# Nanobody variants against the flagellar protein FliS

The target was the flagellar protein FliS from Sulfobacillus.

Target sequence: MRRGNIFMDMDASLSAYQQSQVLSDNPDYLGRELYRAVYRDLLSMKSALEQQKWDQLVNQGTHAQWIISALHDVADTSTRAGQDFKTLHRGLWEYLNDIMRRHDSKTLEEVTQVVVDLIHQLDQRLSVSDNRQVAGLGWSG

Starting nanobody (VHH) sequence: QLQLVESGGGLVQAGGSMRLSCAASRNRLSFTVGWHRQAPGKQRELVAKILFRDIDYADSVKGRFTISRDNTKNTVYLQMNSLKVEDTAVYYCAAYDLLTEIYYWGQGTQVTVSS

Predicted structure:
């Protein structure tokens, strides 16, 4: 069975996310997909903890850490929001270590809830942006 | 719209303890939530803030105050121990949405520390 190179897939997704930040595209679509990928890793880690599949736990935990590290590195520290995102992502990265090292299911639950919240907030922001675009097209003279 | 409701303020003797609560209308673990205070004649200042498990305190309260969060109740707490008269202030709960950059403020709760 071919075990896909998850780092190669992440490199392409991370590069696209970084470019969307620079080109003023709406990076929220790509950011949401990255958090969804982290969420899928966390679900797999939960299953791995329950089944004591330690290789799976580490493989998925380190994949989640790669995503989080990329999000951490692109934050704009000239803004309050960017500084707080950097702090949040560093924390998530460190707690993924705790989960993998100590098999800490409680920390896994809390990290999962933070990621769910981030996805929900991006969903809401993308919905408002779509509505704003429609309203902006309402000018016809 | 996020709404914040503070509770737990009141009158306390110096050296005593008090716990403030800030109930949020929605669960927003990705928000930075904190406490600010404004003493009479002074500017509002940050006391403590929490983002997930990352915590920061003003120097004047380190070792005496503890911020914590109960995610099941959407509530952030400020445990204030070894209270001093100079801790007397209106305490405000604040939340900062990292994605929209909007601040939300509570109405404030008075804490009075008597000697």

All structures were modelled, and all effects on binding were predicted from those models rather than measured.

## The CDR2 loop

The first step changed the binder's Leu51 to Trp in CDR2 (residues are numbered sequentially along each chain). The starting design could not be placed reliably on the target, so the leucine had no assignable contacts. The variant ranked worse. Its placement was also uncertain, leaving no contacts to explain the result.

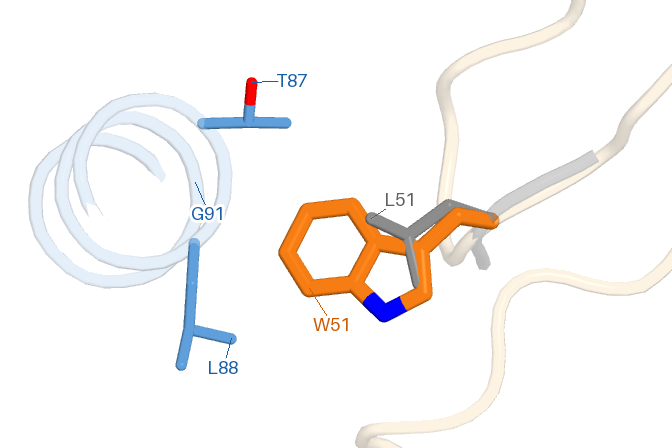
Binder Leu51 to Trp near target Thr87, Leu88 and Gly91, with the old binder laid onto the new pose, the old side chain in gray, the new one in orange and target residues in blue. These views use one predicted model apiece and draw its polar contacts as dashes; the text goes by what most predictions agree on, which may be fewer bonds.

Again from the starting design, with its contacts undefined, the next edit was Leu51 to Arg. This variant was inferior by the score. It too lacked a dependable binding geometry, so the effect of the long, charged side chain could not be traced, and the starting design remained the running best.

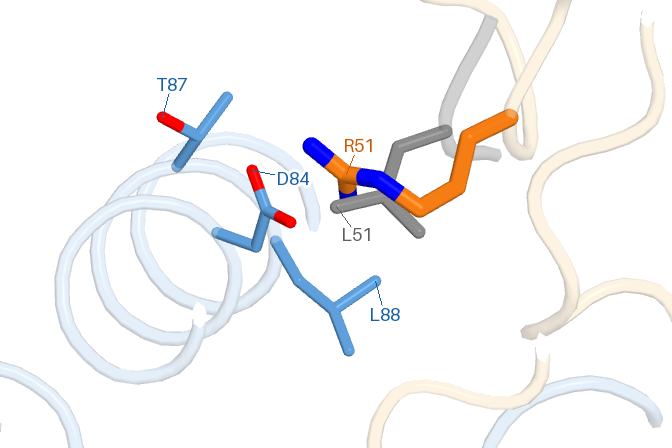
Binder Leu51 to Arg, with target Asp84, Thr87 and Leu88.

The adjacent binder residue, likewise without known partners, was changed from Phe52 to Leu. The design ranked far better and became the running best. The nanobody now took up a defined position, with Leu52 against target Leu88, Gly91, Leu92 and Tyr95. A glycine leaves a shallow hollow among the larger side chains of a helix, and leucine probably fitted this nonpolar hollow more readily than a rigid aromatic ring.

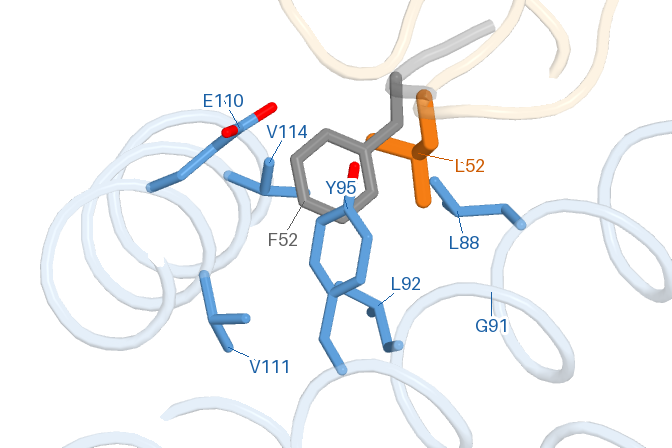
Binder Phe52 to Leu, with target Leu88, Gly91, Leu92, Tyr95 and Val114.

With Leu52 carried forward, the next step changed Arg53 to Gly. The arginine had lain against target Tyr95, formed a salt bridge with Asp98 and hydrogen-bonded to Thr107. The variant ranked far worse and was dropped. The model no longer settled on a reliable complex, plausibly because glycine both removed these side-chain interactions and made the loop more flexible.

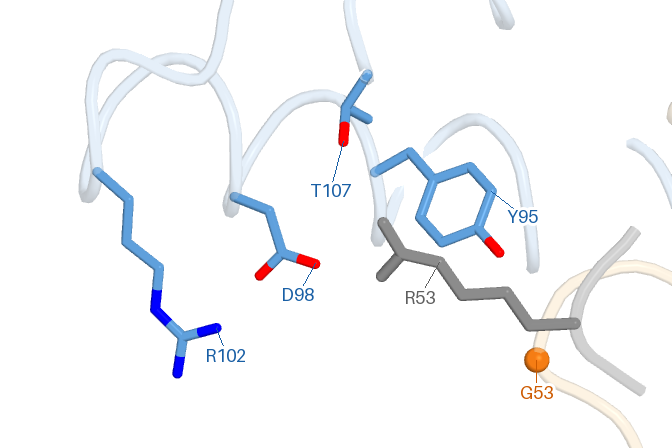
Binder Arg53 to Gly, with target Tyr95, Asp98, Arg102 and Thr107.

## The CDR3 loop

In the binder's CDR3, Glu101 to Phe replaced a residue that rested against target Ala81. By the score, the result was far inferior to the running best. No trustworthy placement remained. A bulky nonpolar ring may have been ill suited to a site that had held a flexible, charged side chain, although the modest original contact did not explain so large a loss.

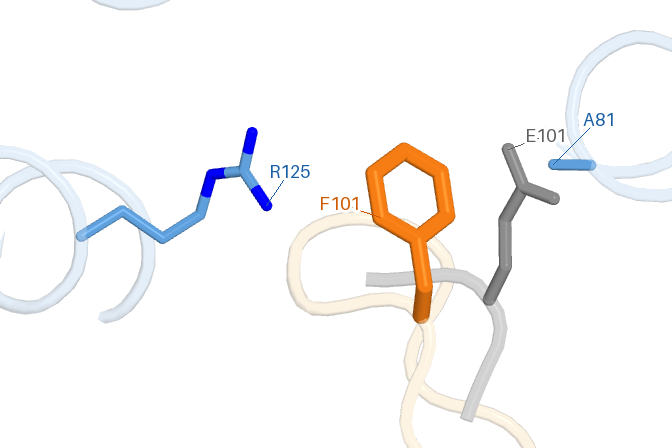
Binder Glu101 to Phe, with target Ala81 and Arg125.

The following edit was Leu99 to Val. The leucine had contacted target Gln121, with a backbone hydrogen bond to Arg125. This design ranked better, and the edit was kept. Val99 preserved those interactions and also reached target Leu122, while the binder's framework residue Asn71 gained a hydrogen bond to target Glu110. The shorter, branched side chain may have let the nanobody sit more snugly against this helical surface.

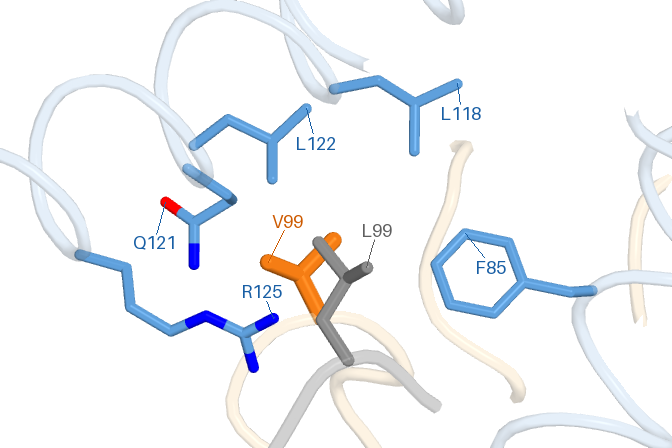
Binder Leu99 to Val, with target Phe85, Leu118, Gln121, Leu122 and Arg125.

Asp97 to Asn altered a binder residue that hydrogen-bonded to target Gln121. The ranking was essentially unchanged, and Asp97 was retained. Asparagine made the same bond, and binder Ser30 gained one to target Asp117. Since either an amide or a carboxylate can pair with glutamine, the negative charge appeared dispensable here.

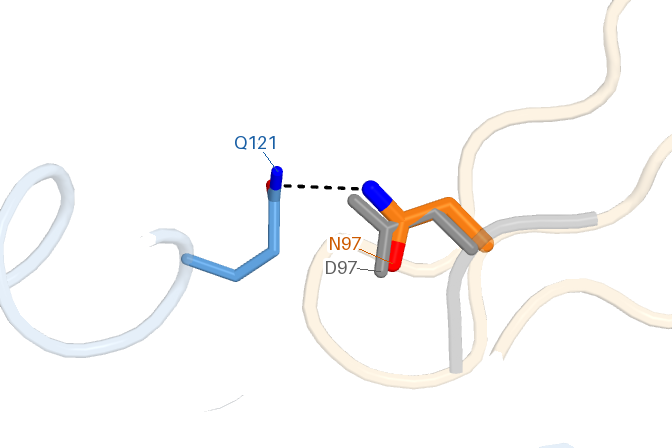
Binder Asp97 to Asn, with target Gln121.

The next step changed Val99 to Gln, replacing the side chain that lay against target Gln121 and Leu122. It ranked worse than the running best. Glutamine touched target Phe85 and Gln121 and kept the backbone bond to Arg125, but no longer met Leu122. Binder Tyr96 also lost its packing against target Ala81 and its hydrogen bond to that residue's backbone. A longer, polar side chain probably suited this partly hydrophobic site less well and disturbed the rest of the loop.

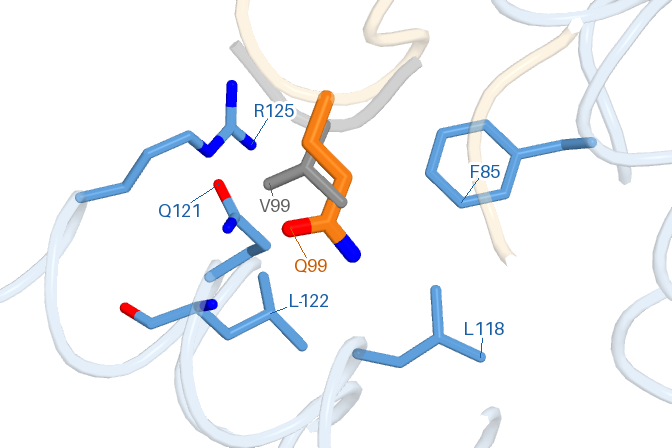
Binder Val99 to Gln, with target Phe85, Leu118, Gln121, Leu122 and Arg125.

## Contacts from CDR1 and CDR3

In the binder's CDR1, Arg28 to Thr replaced a residue that formed a salt bridge with target Asp117. The variant was superior by the score and became the running best, now carrying Thr28, Leu52 and Val99. Threonine had no persistent contact with the target. Instead, binder Arg26 took over the salt bridge and Ser30 hydrogen-bonded to the same aspartate. Ser30 also lost contact with target Leu118, and binder Tyr96 lost its bond to the backbone of target Ala81. The benefit was probably indirect, with the loop presenting a different arginine to Asp117 in a more favorable arrangement.

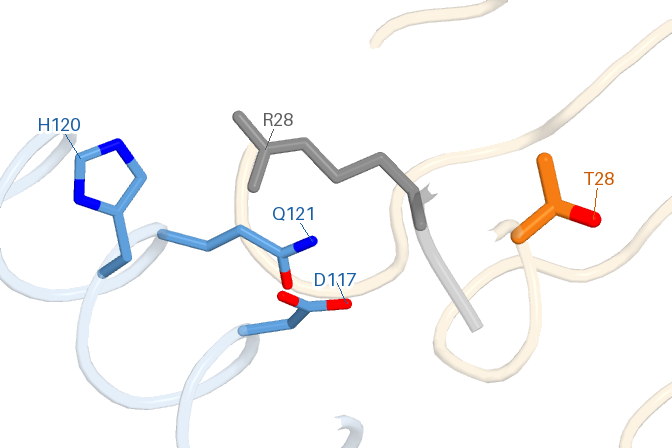
Binder Arg28 to Thr, with target Asp117, His120 and Gln121.

The neighboring binder residue, which only grazed target Gln113 and Asp117, was changed from Asn27 to Ser. The two designs ranked about equally, and the edit was not adopted. Serine made the same marginal contacts, consistent with one small polar residue standing in for another. The bond from binder Ser30 to target Asp117 disappeared without evident cost.

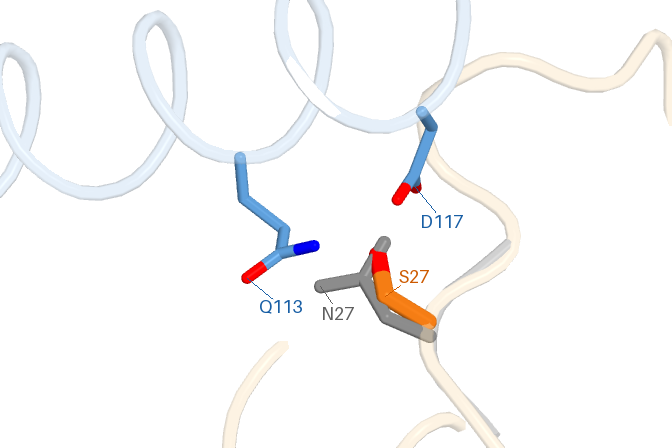
Binder Asn27 to Ser, with target Gln113 and Asp117.

In CDR3, Thr100 to Asp replaced a binder residue in faint contact with target Gln121 and Arg125. The variant was comparable by the score, so the running best stood. Aspartate formed a salt bridge with Arg125, binder Asn27 bonded to target Asp117, and binder Leu29 met target Gln113. Meanwhile, binder Ser30 lost its bond to Asp117, and binder Asp97 and Val99 lost their packing against target Gln121 and Phe85, respectively. These changes may have offset one another, and salt bridges exposed to water often contribute little.

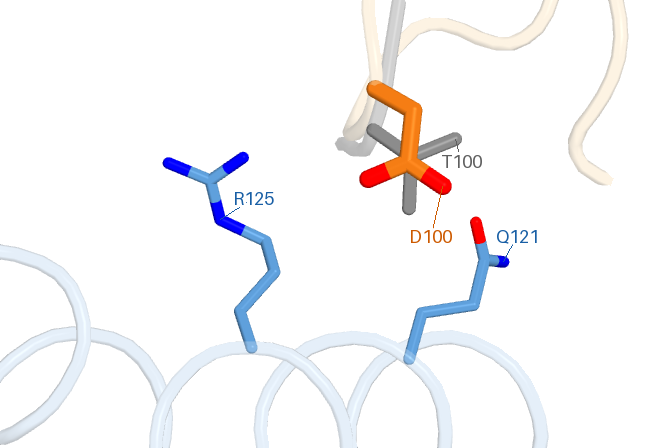
Binder Thr100 to Asp, with target Gln121 and Arg125.

Next came Leu98 to Gln, at a binder position nestled against target Asp84, Phe85 and Leu88. The ranking hardly moved, and leucine was kept. Glutamine still met Asp84 and Phe85 but touched Ala81 in place of Leu88. Elsewhere, the binder lost the Ser30 bond to target Asp117, the Asp54 salt bridge with target Arg90 and the Val99 packing against target Arg125. Glutamine's methylene groups may have replaced enough of the leucine surface, though the contacts did not explain why the other losses were tolerated.

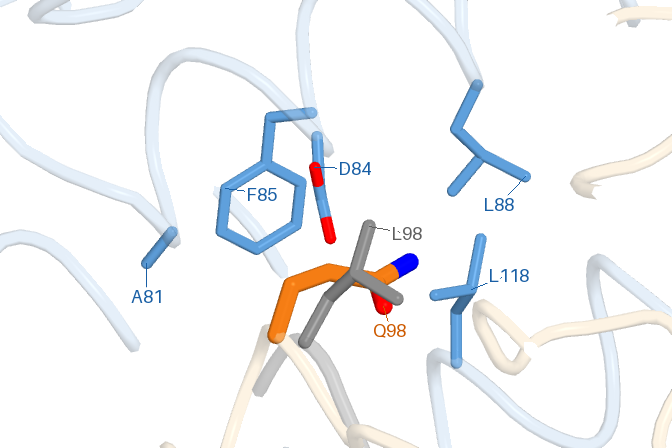
Binder Leu98 to Gln, with target Ala81, Asp84, Phe85, Leu88 and Leu118.

Asn27 to Leu revisited the CDR1 residue that brushed target Gln113 and Asp117. This design ranked worse. Leucine found no lasting partner on the target. Binder Thr28 now lay against target Asp117, and Ser30 against target Leu88 and Leu118, but the hydrogen bonds from binder Ser30 and Asn71 to target Asp117 and Glu110 were lost, as was the packing of binder Asp97 against target Gln121. Since serine had been tolerated, a hydrophobic residue at this polar edge may have shifted the loop unfavorably.

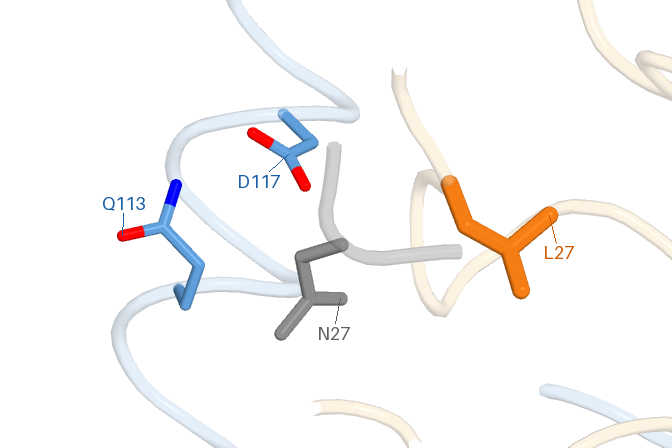
Binder Asn27 to Leu, with target Gln113 and Asp117.

The next edit was Val99 to Asn. In the running best, this valine contacted target Phe85, Gln121, Leu122 and Arg125. The variant proved inferior by the score. Asparagine stayed against Phe85, Gln121 and Leu122, kept the backbone bond to Arg125 and added a hydrogen bond to Gln121. However, its packing against Arg125 was gone, and binder Tyr96 parted from target Ala81. As with glutamine, the likely cost was a polar amide beside nonpolar residues, which the new bond apparently did not repay.

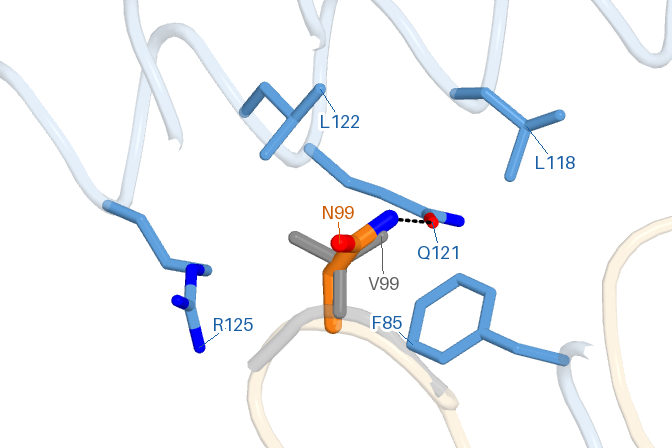
Binder Val99 to Asn, with target Phe85, Leu118, Gln121, Leu122 and Arg125.

## CDR2 and the adjoining end of CDR1

Leu51 to Phe was made in the running best, where the leucine sat against target Asp84, Thr87 and Leu88. The design ranked far worse. Phenylalanine retained Thr87 and Leu88 but not Asp84. Binder Thr32 also lost its hydrogen bond to that aspartate, while binder Leu52 and Tyr96 separated from target Leu92 and Arg80, respectively. Losses across all three loops suggested that the ring wedged the surfaces apart. A size limit would also fit the earlier results with tryptophan and arginine.

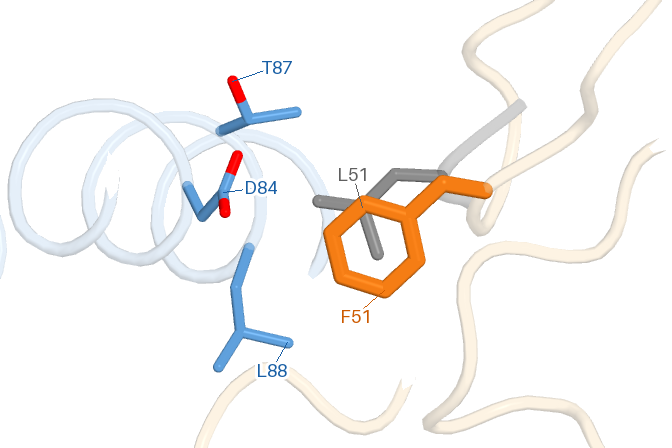
Binder Leu51 to Phe, with target Asp84, Thr87 and Leu88.

Leu52 to Phe put the starting residue back at the binder position facing target Leu88, Gly91, Leu92 and Tyr95. By the score, it was inferior to the running best. This time the phenylalanine could be placed, and it touched all of those residues as well as target Val114. Leucine was thus preferred in both backgrounds, which suggested that fit to the hollow mattered more than the breadth of contact.

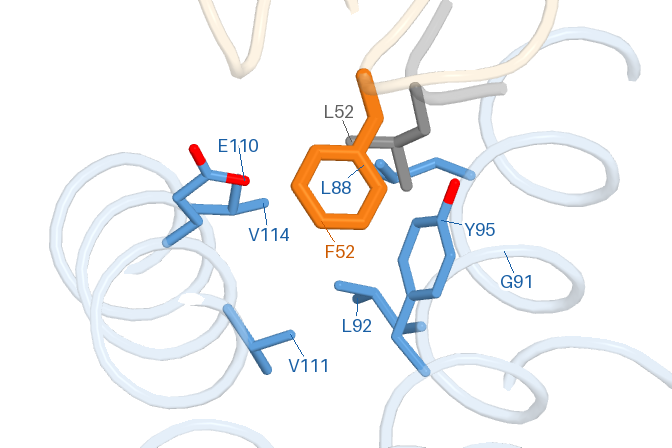
Binder Leu52 to Phe, with target Leu88, Gly91, Leu92, Tyr95 and Val114.

Arg53 to Trp replaced the binder side chain that leaned on target Tyr95 and paired with Asp98. The resulting design ranked worse. Tryptophan lay across target Gly91, Glu94 and Tyr95 but could not form the salt bridge. Its packing may have partly compensated, as glycine could not, but both results pointed to a preference for a long, positively charged side chain.

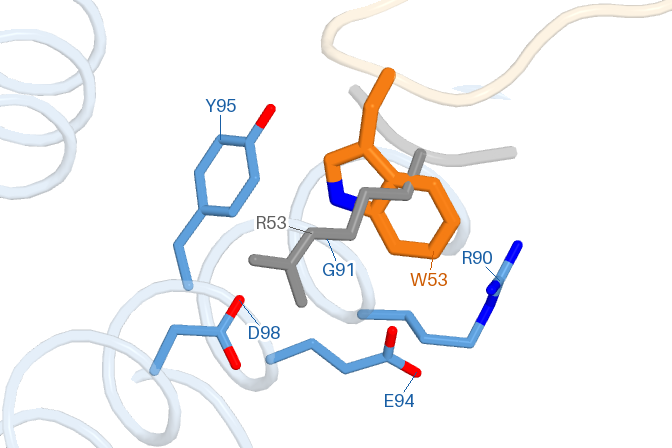
Binder Arg53 to Trp, with target Arg90, Gly91, Glu94, Tyr95 and Asp98.

In CDR1, Thr32 to His changed a binder residue that hydrogen-bonded to target Asp84. The variant ranked about level with the running best and was not carried forward. Histidine preserved the bond. Binder Leu51 and Tyr96 lost their packing against target Asp84 and Arg80, respectively, but binder Lys49 was no longer close to the similarly charged Arg80. Relief of that repulsion may have balanced the lost packing.

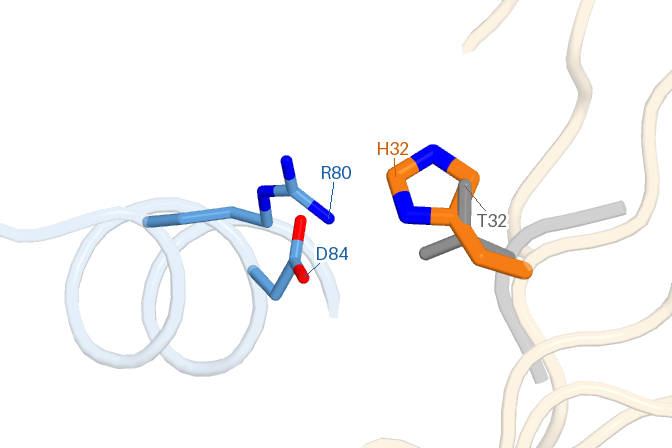
Binder Thr32 to His, with target Arg80 and Asp84.

## The whole interface

The best design overall carried Arg28 to Thr, Phe52 to Leu and Leu99 to Val. It ranked far better than the starting design, and its interface was predicted with confidence.

Final sequence: QLQLVESGGGLVQAGGSMRLSCAASRNTLSFTVGWHRQAPGKQRELVAKILLRDIDYADSVKGRFTISRDNTKNTVYLQMNSLKVEDTAVYYCAAYDLVTEIYYWGQGTQVTVSS

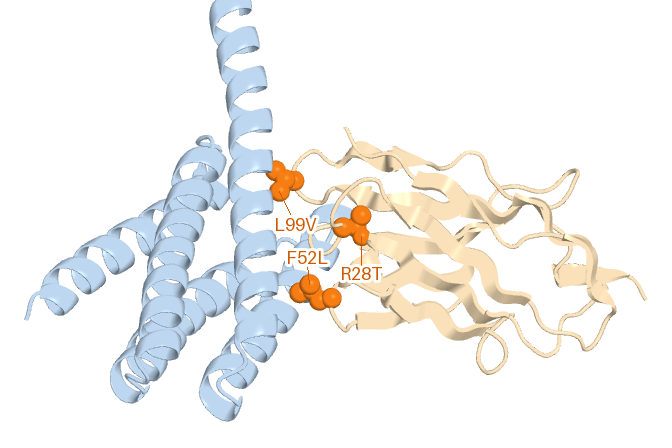
The whole final complex, with the target in pale blue, the binder in pale orange and the side chains that differ from the start as orange spheres.

On this helical face of FliS, the predictions favored compact aliphatic side chains at the main packing sites. These were binder Leu51 against target Asp84, Thr87 and Leu88, binder Leu52 in the hollow around target Gly91, and binder Val99 against target Phe85, Gln121, Leu122 and Arg125. Around them, the predictions favored keeping binder Arg53, which engaged target Tyr95 and Asp98, and binder Glu101 beside target Ala81. In CDR1, threonine was preferred to arginine at position 28, with Arg26 supplying the charge partner for target Asp117.

Other binder positions were more permissive. Position 27 accepted either small polar residue tried, positions 32 and 97 accepted replacements that kept their hydrogen bonds, and Gln98 and Asp100 made little difference. The predictions argued against larger side chains at binder positions 51 and 52, loss of the arginine at 53, polar amides at 99, leucine at 27 and phenylalanine at 101. An added hydrogen bond, salt bridge or packing contact did not by itself ensure better predicted binding, which appeared to depend more on side chains that fitted without displacing their neighbors.